Researcher: The target is serine O-acetyltransferase from Sphingomonas sp., possibly one domain of it: MSAWRADLVACGRRPSVGQATVAWFLSPGFALACHYRAAHWAVARGRWGRVLALLIERRMIARFGCHVSAQARIGPGVRFPHPLGIVIGEGGFVGSRATIYQGVTLGRRWVEVADYPRLGDGVTLFCGATLLGAVFVPDGETIGAQRLMLGAAGREAASGARSPRAAAGLPV

The starting antibody Fv, with heavy (HC) and light (LC) chains each numbered sequentially: VH: EVKLVESGGGLVQPGGSLSLSCAASGFTFSEYHMTWVRQPPGKALEWLALIKSKEFEYTTEYSASVKGRFTISRDNSQSILYLQMNALRAEDSATYYCTRYDFFDTKMDYWGQGTTLTVSS VL: DIQMTQSPASLSVSVGETVTITCRATKNVENFLAWYQQKQGRSPQLLVYAADDLADGVPSRFSGSGSGTQFSLRINSLQSEDFGNYYCQHDLNRPWTFGGGTKLEIK

Computed backbone of the complex, before any changes:
Amino acid sequence: MSAWRADLVACGRRPSVGQATVAWFLSPGFALACHYRAAHWAVARGRWGRVLALLIERRMIARFGCHVSAQARIGPGVRFPHPLGIVIGEGGFVGSRATIYQGVTLGRRWVEVADYPRLGDGVTLFCGATLLGAVFVPDGETIGAQRLMLGAAGREAASGARSPRAAAGLPV
Amino acid sequence: EVKLVESGGGLVQPGGSLSLSCAASGFTFSEYHMTWVRQPPGKALEWLALIKSKEFEYTTEYSASVKGRFTISRDNSQSILYLQMNALRAEDSATYYCTRYDFFDTKMDYWGQGTTLTVSS
Amino acid sequence: DIQMTQSPASLSVSVGETVTITCRATKNVENFLAWYQQKQGRSPQLLVYAADDLADGVPSRFSGSGSGTQFSLRINSLQSEDFGNYYCQHDLNRPWTFGGGTKLEIK
């Protein structure tokens, strides 16, 4: 319920409203996490909640250059040491205590195949790591900088969608 | 209403085997991690094993005290959690609890009533 | 592995008093700490998760606090149904470990 408290403690702060207020202004990674938590909360609350989630996502993009989908499922205690250029697609599934560096992408491999990465607990993704499609990362793994990991394509979709854009795994 | 009901406990000789089961209801079983925790008489609780949700491909982890002897598994179509226990020892005598773990809120929020295993000659 | 140490091991107190139970972890567990109540002959019940979040249906006289390596469970205005055993537990990483317990008895 209080995932933002775990996110705050992950930043090295006590889990209080006062510390959260300070971190919102002084810790951009915590601020990004809060945008995601608010959007995720809102998206489950009917038509108006979905509108609010969209507005929060737009602010997230404008303020950080990051797009963490409201539909993504990210466990508590997430850290964004450098909240820049991060994209996490709607099917992204991330366990607790993840550390996600700048320029990381979690997305589809093919536009028409709705497979996304699933990460265990305590995973670290170094800068520019790009995980596309049905990639599974076990607990405690570290994915190195600029690493590209591609999930197995759906048999039918992969054979038909080998265009340069589809092969590049552009997020939908 | 979330419900967890353990069964299968009993008396077993050292070196024997026993399978525990836990019937789950009131929630979407495949969306949760499931765990086993035991408590020897008059002693503290000990976590034994975890089997993860569908999103984490039902992977398993074990405590060092039971790794290699116990096997956690789940039947998602019937919503049943299992613990196969082999090579039982006197120190395995305890009440065994089935618990549900909400990995999103990081809590073991529902516990069964427990089933008791006694290992004695 | 992370070990959890509870104190005190037991308390004898009267209804209406306020008690505090503490729990110390050997390593930083952030806020991944839970408290359980276990009454005689029953299964454990979750009281607090994430260090300070009350579980559903838990009376507001219970509160958790702390982060890192030091945690507390506070019970204000004890009621007769609060007597029993209390356990802390971390869930930062596996293995999950429990404290040794605190027995809360009527004086």
């Amino acid at each position: 319920m209080s995932a933002w408290r775990a996110d705050l403690v992950a930043c090295g702060r006590r889990p209080s409203v006062g510390q959260a207020t300070v971190a919102w202004f002084l810790s951009p990674g915590f601020a990004l996490a809060c945008h995601y938590r608010a959007a995720h909360w809102a998206v489950a609350r009917g038509r108006w909640g979905r509108v609010l989630a969209l507005l929060i996502e737009r602010r997230m993009i404008a303020r950080f250059g990051c797009h963490v989908s409201a539909q993504a499922r990210i466990g508590p205690g997430v850290r964004f040491p450098h909240p820049l250029g991060i994209v996490i697609g709607e099917g992204g599934f991330v366990g607790s205590r993840a550390t996600i560096y700048q320029g990381v992408t979690l997305g589809r491999r093919w536009v028409e195949v709705a497979d996304y990465p699933r990460l265990g607990d305590g995973v670290t993704l170094f800068c520019g790591a790009t995980l596309l499609g049905a990639v599974f990362v076990p607990d405690g793994e570290t994915i190195g900088a600029q690493r590209l990991m591609l999930g197995a394509a759906g048999r039918e979709a992969a054979s038909g969608a080998r265009s340069p854009r589809a092969a590049a795994g552009l997020p939908v | 209403e979330v419900k967890l009901v353990e069964s299968g406990g009993g008396l077993v000789q050292p070196g024997g085997s026993l399978s525990l089961s836990c019937a789950a209801s009131g929630f979407t079983f495949s969306e949760y991690h499931m765990t086993w925790v035991r408590q020897p008489p008059g002693k503290a609780l000990e976590w034994l094993a975890l089997i993860k949700s569908k999103e984490f491909e039902y992977t398993t982890e074990y405590s060092a005290s039971v790794k290699g002897r116990f096997t956690i598994s789940r039947d998602n179509s019937q919503s049943i959690l299992y613990l196969q226990m082999n090579a039982l020892r006197a120190e395995d005598s305890a009440t065994y609890y089935c618990t549900r773990y909400d990995f999103f809120d990081t809590k073991m929020d529902y516990w069964g009533q427990g089933t008791t295993l006694t290992v004695s000659s | 592995d992370i070990q959890m140490t509870q104190s005190p091991a037991s308390l004898s107190v009267s209804v209406g008093e306020t008690v505090t139970i503490t729990c110390r972890a050997t390593k930083n567990v952030e806020n991944f700490l839970a408290w359980y109540q276990q009454k005689q002959g029953r299964s454990p019940q979750l009281l607090v998760y994430a260090a300070d979040d009350l579980a559903d249906g838990v009376p507001s006289r219970f509160s958790g606090s702390g982060s890192g390596t030091q945690f507390s469970l506070r019970i204000n205005s004890l009621q007769s149904e609060d007597f029993g055993n209390y356990y802390c537990q971390h869930d930062l990483n596996r293995p999950w470990t429990f404290g040794g317990g605190t027995k809360l008895e009527i004086k």

Modeller: All structures and binding changes here are computed, not measured in the lab.

Researcher: How does the variant with tryptophan in place of LC Phe32 and aspartate in place of LC Tyr49 stack up against the starting reference?

Modeller: Far behind on predicted binding. In CDR-L1, tryptophan keeps phenylalanine's contacts with target Pro76, Ser96 and Arg97, while framework position 49 loses a faint touch on target Met1. Packing elsewhere against target Ala6, Val9 and Arg73 disappears, suggesting a shifted fit.

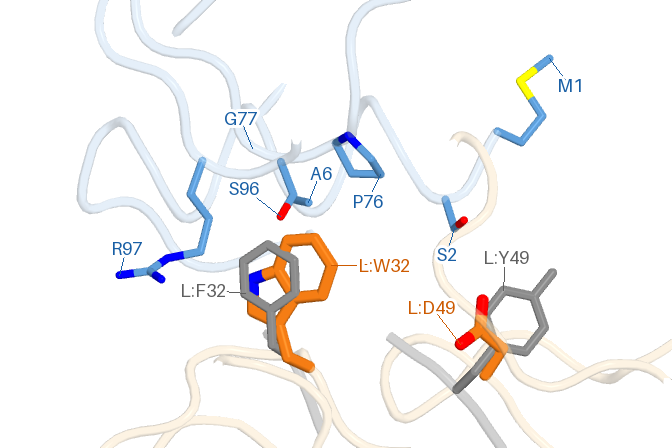
LC Trp32 and Asp49 near target Met1, Pro76, Ser96 and Arg97, with old side chains gray, new ones orange and target residues blue. These views use one predicted model apiece and draw its polar contacts as dashes; a bond that most other predictions lack is treated as absent in the text.

Researcher: Are proline in place of HC Thr106 and leucine in place of LC Phe32 harmful or helpful?

Modeller: Very harmful, by prediction. Both original residues rest against target Pro76, and the variant cannot be placed reliably. Proline may distort CDR-H3, or leucine may lack the ring's broad surface.

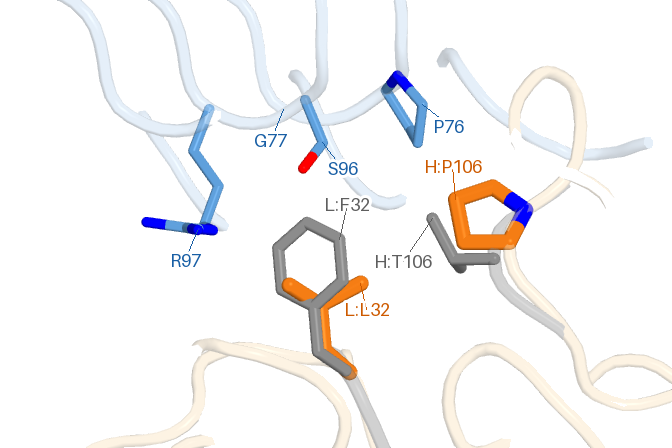
HC Pro106 and LC Leu32, overlaid on the reference pose, near target Pro76, Ser96 and Arg97.

Researcher: What would you expect from lysine in place of LC Asp53 and tyrosine in place of LC Asn93?

Modeller: Much weaker binding, likely. Asp53 in CDR-L2 hydrogen-bonds to target Ser2, whereas Asn93 in CDR-L3 only grazes target Arg97. No dependable pose emerges, perhaps because lysine cannot accept those hydrogen bonds.

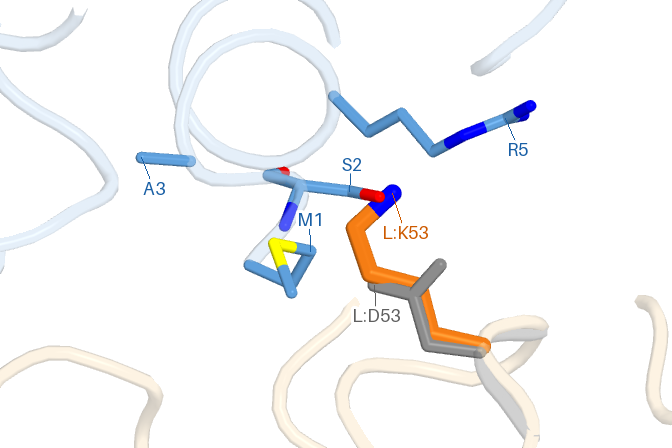
LC Lys53, overlaid on the reference pose, near target Ser2 and Arg5.

Researcher: Do leucine in place of HC Phe103 and glutamate in place of HC Asp105 improve recognition?

Modeller: Yes, predicted recognition improves, and this becomes the reference. These CDR-H3 positions give up packing on target Phe93 and a marginal contact with target Met1, and neither new residue makes a lasting contact. The contacts don't explain the gain.

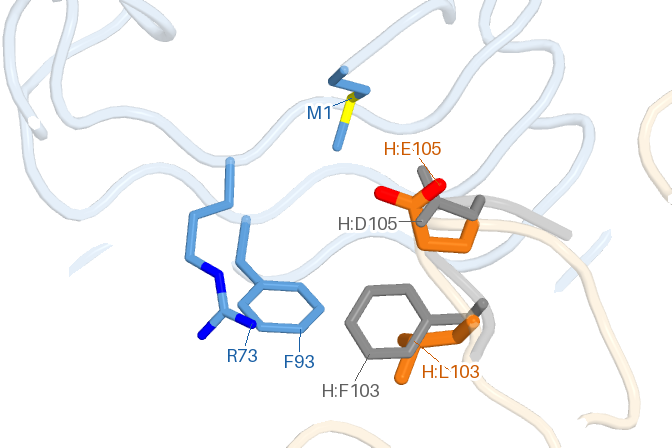
HC Leu103 and Glu105 near target Met1, Arg73 and Phe93.

Researcher: How does the next step compare, with tyrosine in place of HC Phe104 and tryptophan in place of LC Asp52?

Modeller: It is predicted to fall far behind. Phe104 in CDR-H3 nestles against target Arg73, Ile74, Gly75 and Phe93, and Asp52 in CDR-L2 forms a salt bridge with target Arg5. The variant's placement is uncertain; the added hydroxyl or bulky indole may not fit.

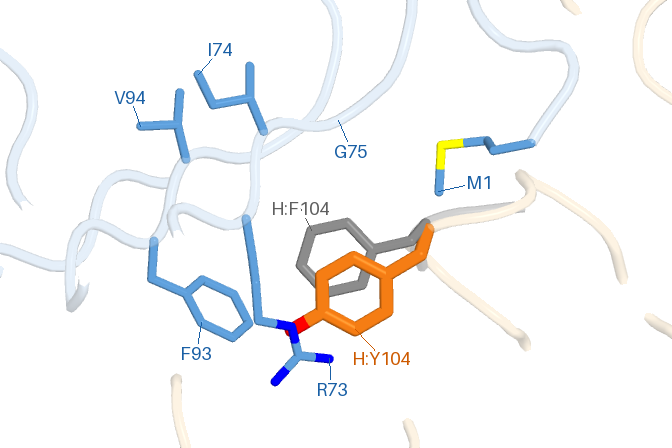
HC Tyr104, overlaid on the reference pose, near target Arg73, Ile74, Gly75 and Phe93.

Researcher: Do arginine in place of HC Lys52 and serine in place of LC Arg94 help or harm?

Modeller: They badly harm the modelled complex, leaving no trustworthy pose. Lys52 in CDR-H2 pairs with target Asp139, and Arg94 in CDR-L3 with target Asp121 and Asp139. Short, neutral serine presumably cannot replace those salt bridges.

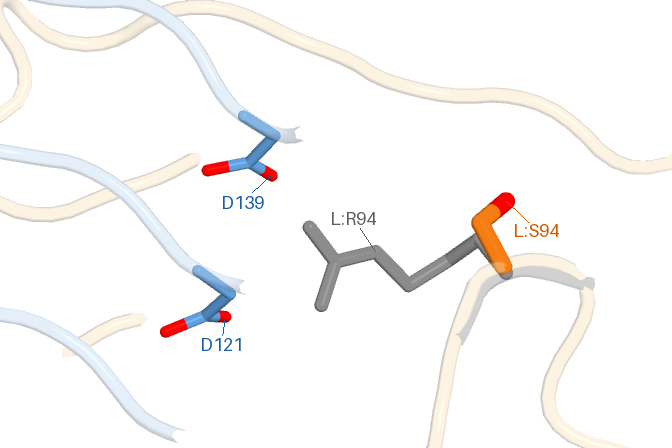
LC Ser94, overlaid on the reference pose, near target Asp121 and Asp139.

Researcher: What should follow from proline in place of LC Asp52 and valine in place of LC Leu92?

Modeller: Expect weaker binding. Valine in CDR-L3 keeps leucine's packing and backbone hydrogen bond with target Arg97. Proline still touches target Arg5 but forms no salt bridge, and LC Glu30 loses its own with target Arg79. Those losses may go uncompensated.

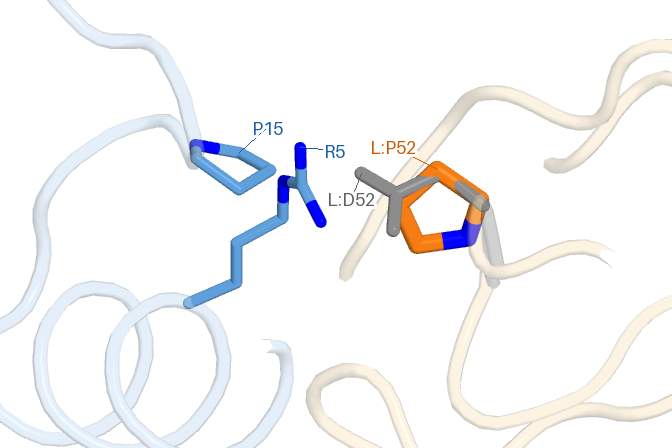
LC Pro52 near target Arg5 and Pro15.

Researcher: Is recognition better with glutamine in place of LC Leu92 and tyrosine in place of LC Arg94?

Modeller: No, it is predicted to worsen sharply. Glutamine preserves the contacts with target Arg97, but tyrosine merely brushes the two target aspartates that arginine bridged. The missing positive charge is a plausible cause, though the LC Glu30 salt bridge also goes.

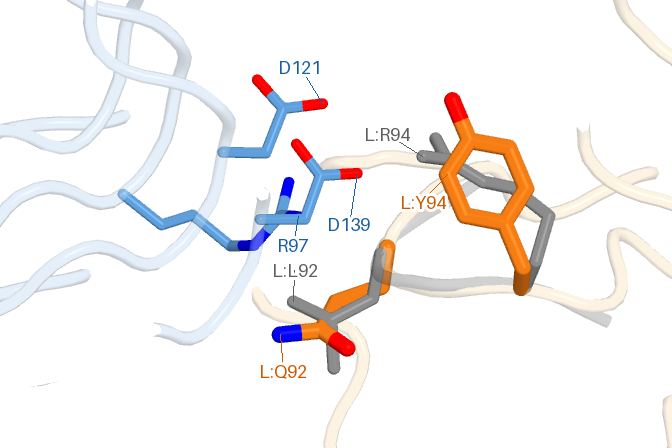
LC Gln92 and Tyr94 near target Arg97, Asp121 and Asp139.

Researcher: Where do arginine in place of LC Asp53 and valine in place of LC Arg94 leave the design?

Modeller: Far behind the reference in the predictions, with no settled pose. In this reference, Asp53 hydrogen-bonds to target Ser2 and pairs with target Arg5, which arginine could repel. Valine, meanwhile, offers the target aspartates no charge.

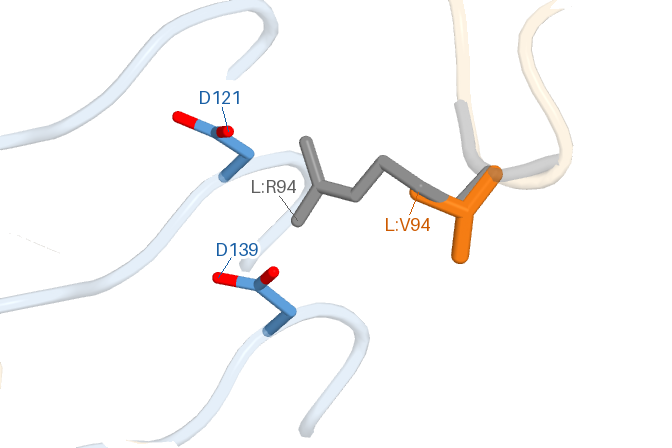
LC Val94, overlaid on the reference pose, near target Asp121 and Asp139.

Researcher: Are valine in place of HC Leu103 and asparagine in place of LC Asp53 helpful or harmful?

Modeller: Strongly harmful, as computed, and the pose is unresolved. Leu103 has no persistent target contact to lose, so suspicion falls on removing Asp53's charge, although branched valine could also reshape CDR-H3.

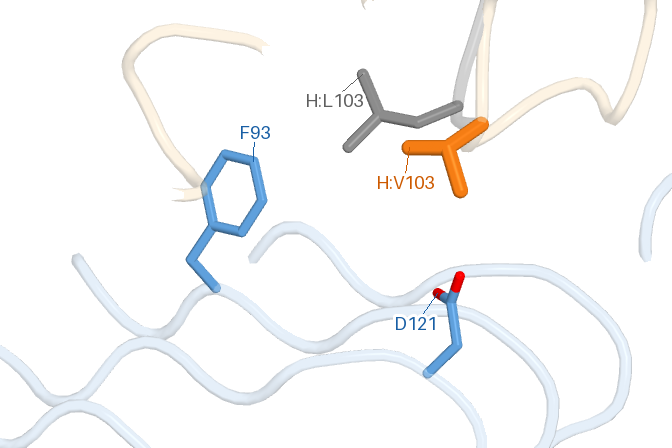
HC Val103, overlaid on the reference pose, near target Phe93 and Asp121.

Researcher: What would you expect with valine in place of HC Glu57 and tyrosine in place of LC Asp52?

Modeller: Stronger binding, probably, so this is the new reference. Salt bridges to target Arg118, from CDR-H2, and to target Arg5 both go. However, tyrosine lies against target Arg5 and Pro15, and HC Glu55 now packs against Arg118, while valine makes no stable contact. The broader packing may outweigh the lost charges.

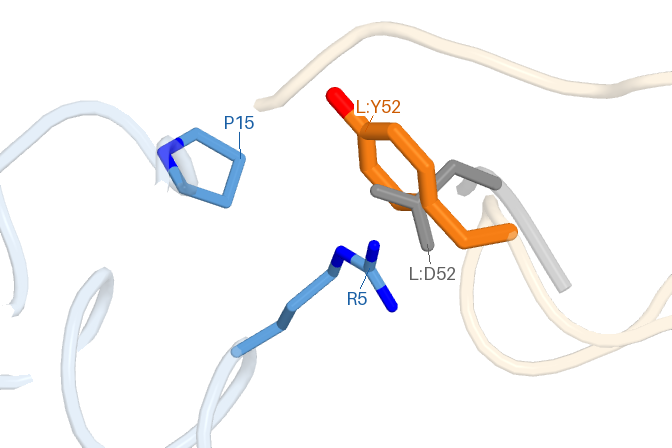
LC Tyr52 near target Arg5 and Pro15.

Researcher: Do asparagine in place of LC Asp53 and threonine in place of LC Leu92 improve recognition?

Modeller: No, modelled recognition is much worse. Asparagine keeps one hydrogen bond to target Ser2, but loses the bond to its backbone and the packing on target Met1 and Ser2. Threonine still touches target Arg97 without the backbone hydrogen bond. Either loss could matter.

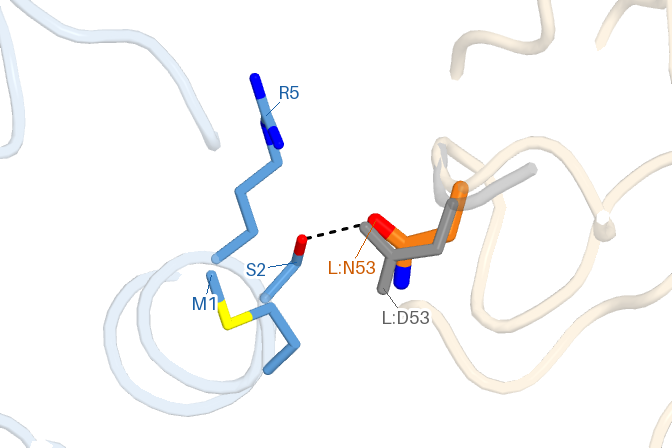
LC Asn53 near target Met1, Ser2 and Arg5.

Researcher: How do proline in place of HC Leu103 and phenylalanine in place of LC Leu92 stack up?

Modeller: Ahead on predicted binding, and both carry forward. Phenylalanine keeps the backbone hydrogen bond and packing with target Arg97, where a ring may suit the flat, charged side chain. Proline loses the contact Leu103 makes with target Phe93 in this reference, and other HC packing thins, so the contacts alone don't account for the improvement.

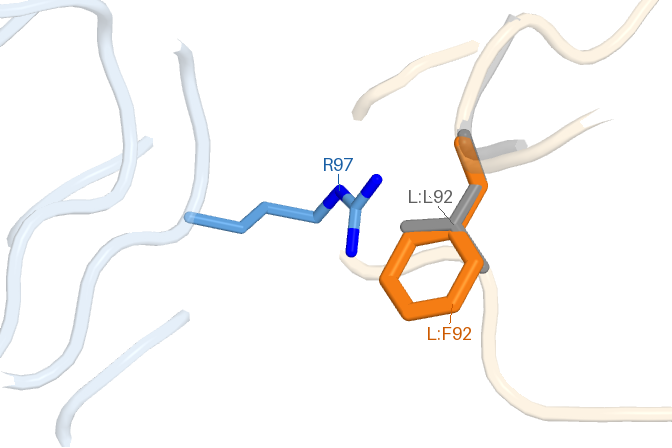
LC Phe92 beside target Arg97.

Researcher: Are histidine in place of HC Lys52 and glycine in place of LC Tyr49 harmful or helpful?

Modeller: Harmful, the predictions say. Mostly neutral histidine reduces the salt bridge with target Asp139 to a hydrogen bond, and glycine drops the slight contact with target Met1. New HC packing on target Ile74, Gly75 and Gly95 apparently fails to compensate.

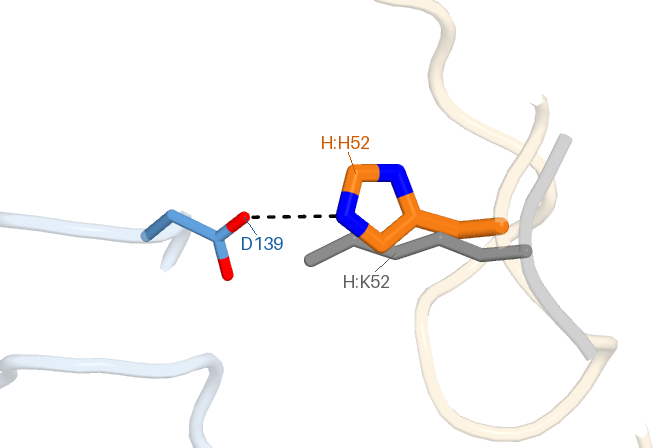
HC His52 beside target Asp139.

Researcher: Which design is best overall?

Modeller: The one carrying HC Val57, Pro103 and Glu105 with LC Tyr52 and Phe92. Its interface is confidently modelled, with Val57 now touching target Phe136, and its predicted binding far exceeds the start's: VH: EVKLVESGGGLVQPGGSLSLSCAASGFTFSEYHMTWVRQPPGKALEWLALIKSKEFVYTTEYSASVKGRFTISRDNSQSILYLQMNALRAEDSATYYCTRYDPFETKMDYWGQGTTLTVSS VL: DIQMTQSPASLSVSVGETVTITCRATKNVENFLAWYQQKQGRSPQLLVYAAYDLADGVPSRFSGSGSGTQFSLRINSLQSEDFGNYYCQHDFNRPWTFGGGTKLEIK

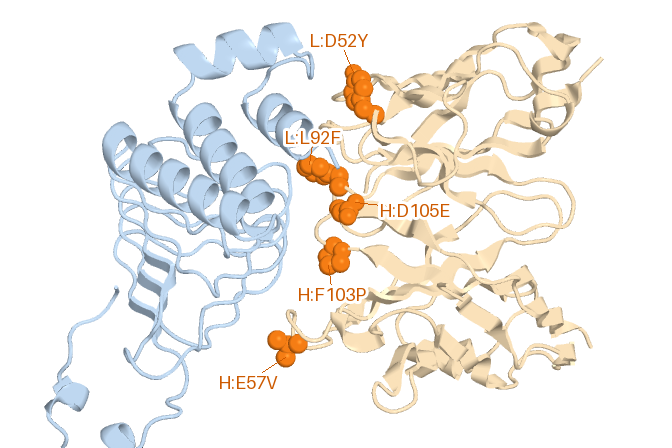
The final complex, with the target pale blue, the binder pale orange and side chains that differ from the start as orange spheres.

Researcher: What does this target want from a binder?

Modeller: Substitutions came in pairs, so individual preferences are inferences. The predictions favor positive charge from HC Lys52 and LC Arg94 at target Asp139, with Arg94 also reaching Asp121. They favor aspartate at LC 53 for hydrogen bonding to target Ser2, and LC Glu30 opposite target Arg79.

Aromatic rings supply much of the packing: LC Phe32 on target Pro76, Ser96 and Arg97, LC Phe92 on Arg97, LC Tyr52 on Arg5 and Pro15, and HC Phe104 on Arg73 and Phe93. The salt bridges from HC 57 and LC 52, and the ring at HC 103, appear dispensable.

Avoid neutralizing LC Arg94 or neutralizing or reversing LC Asp53, and be wary of altering HC Lys52 or the phenylalanines at LC 32 and HC 104, since every variant doing so is predicted to bind less well.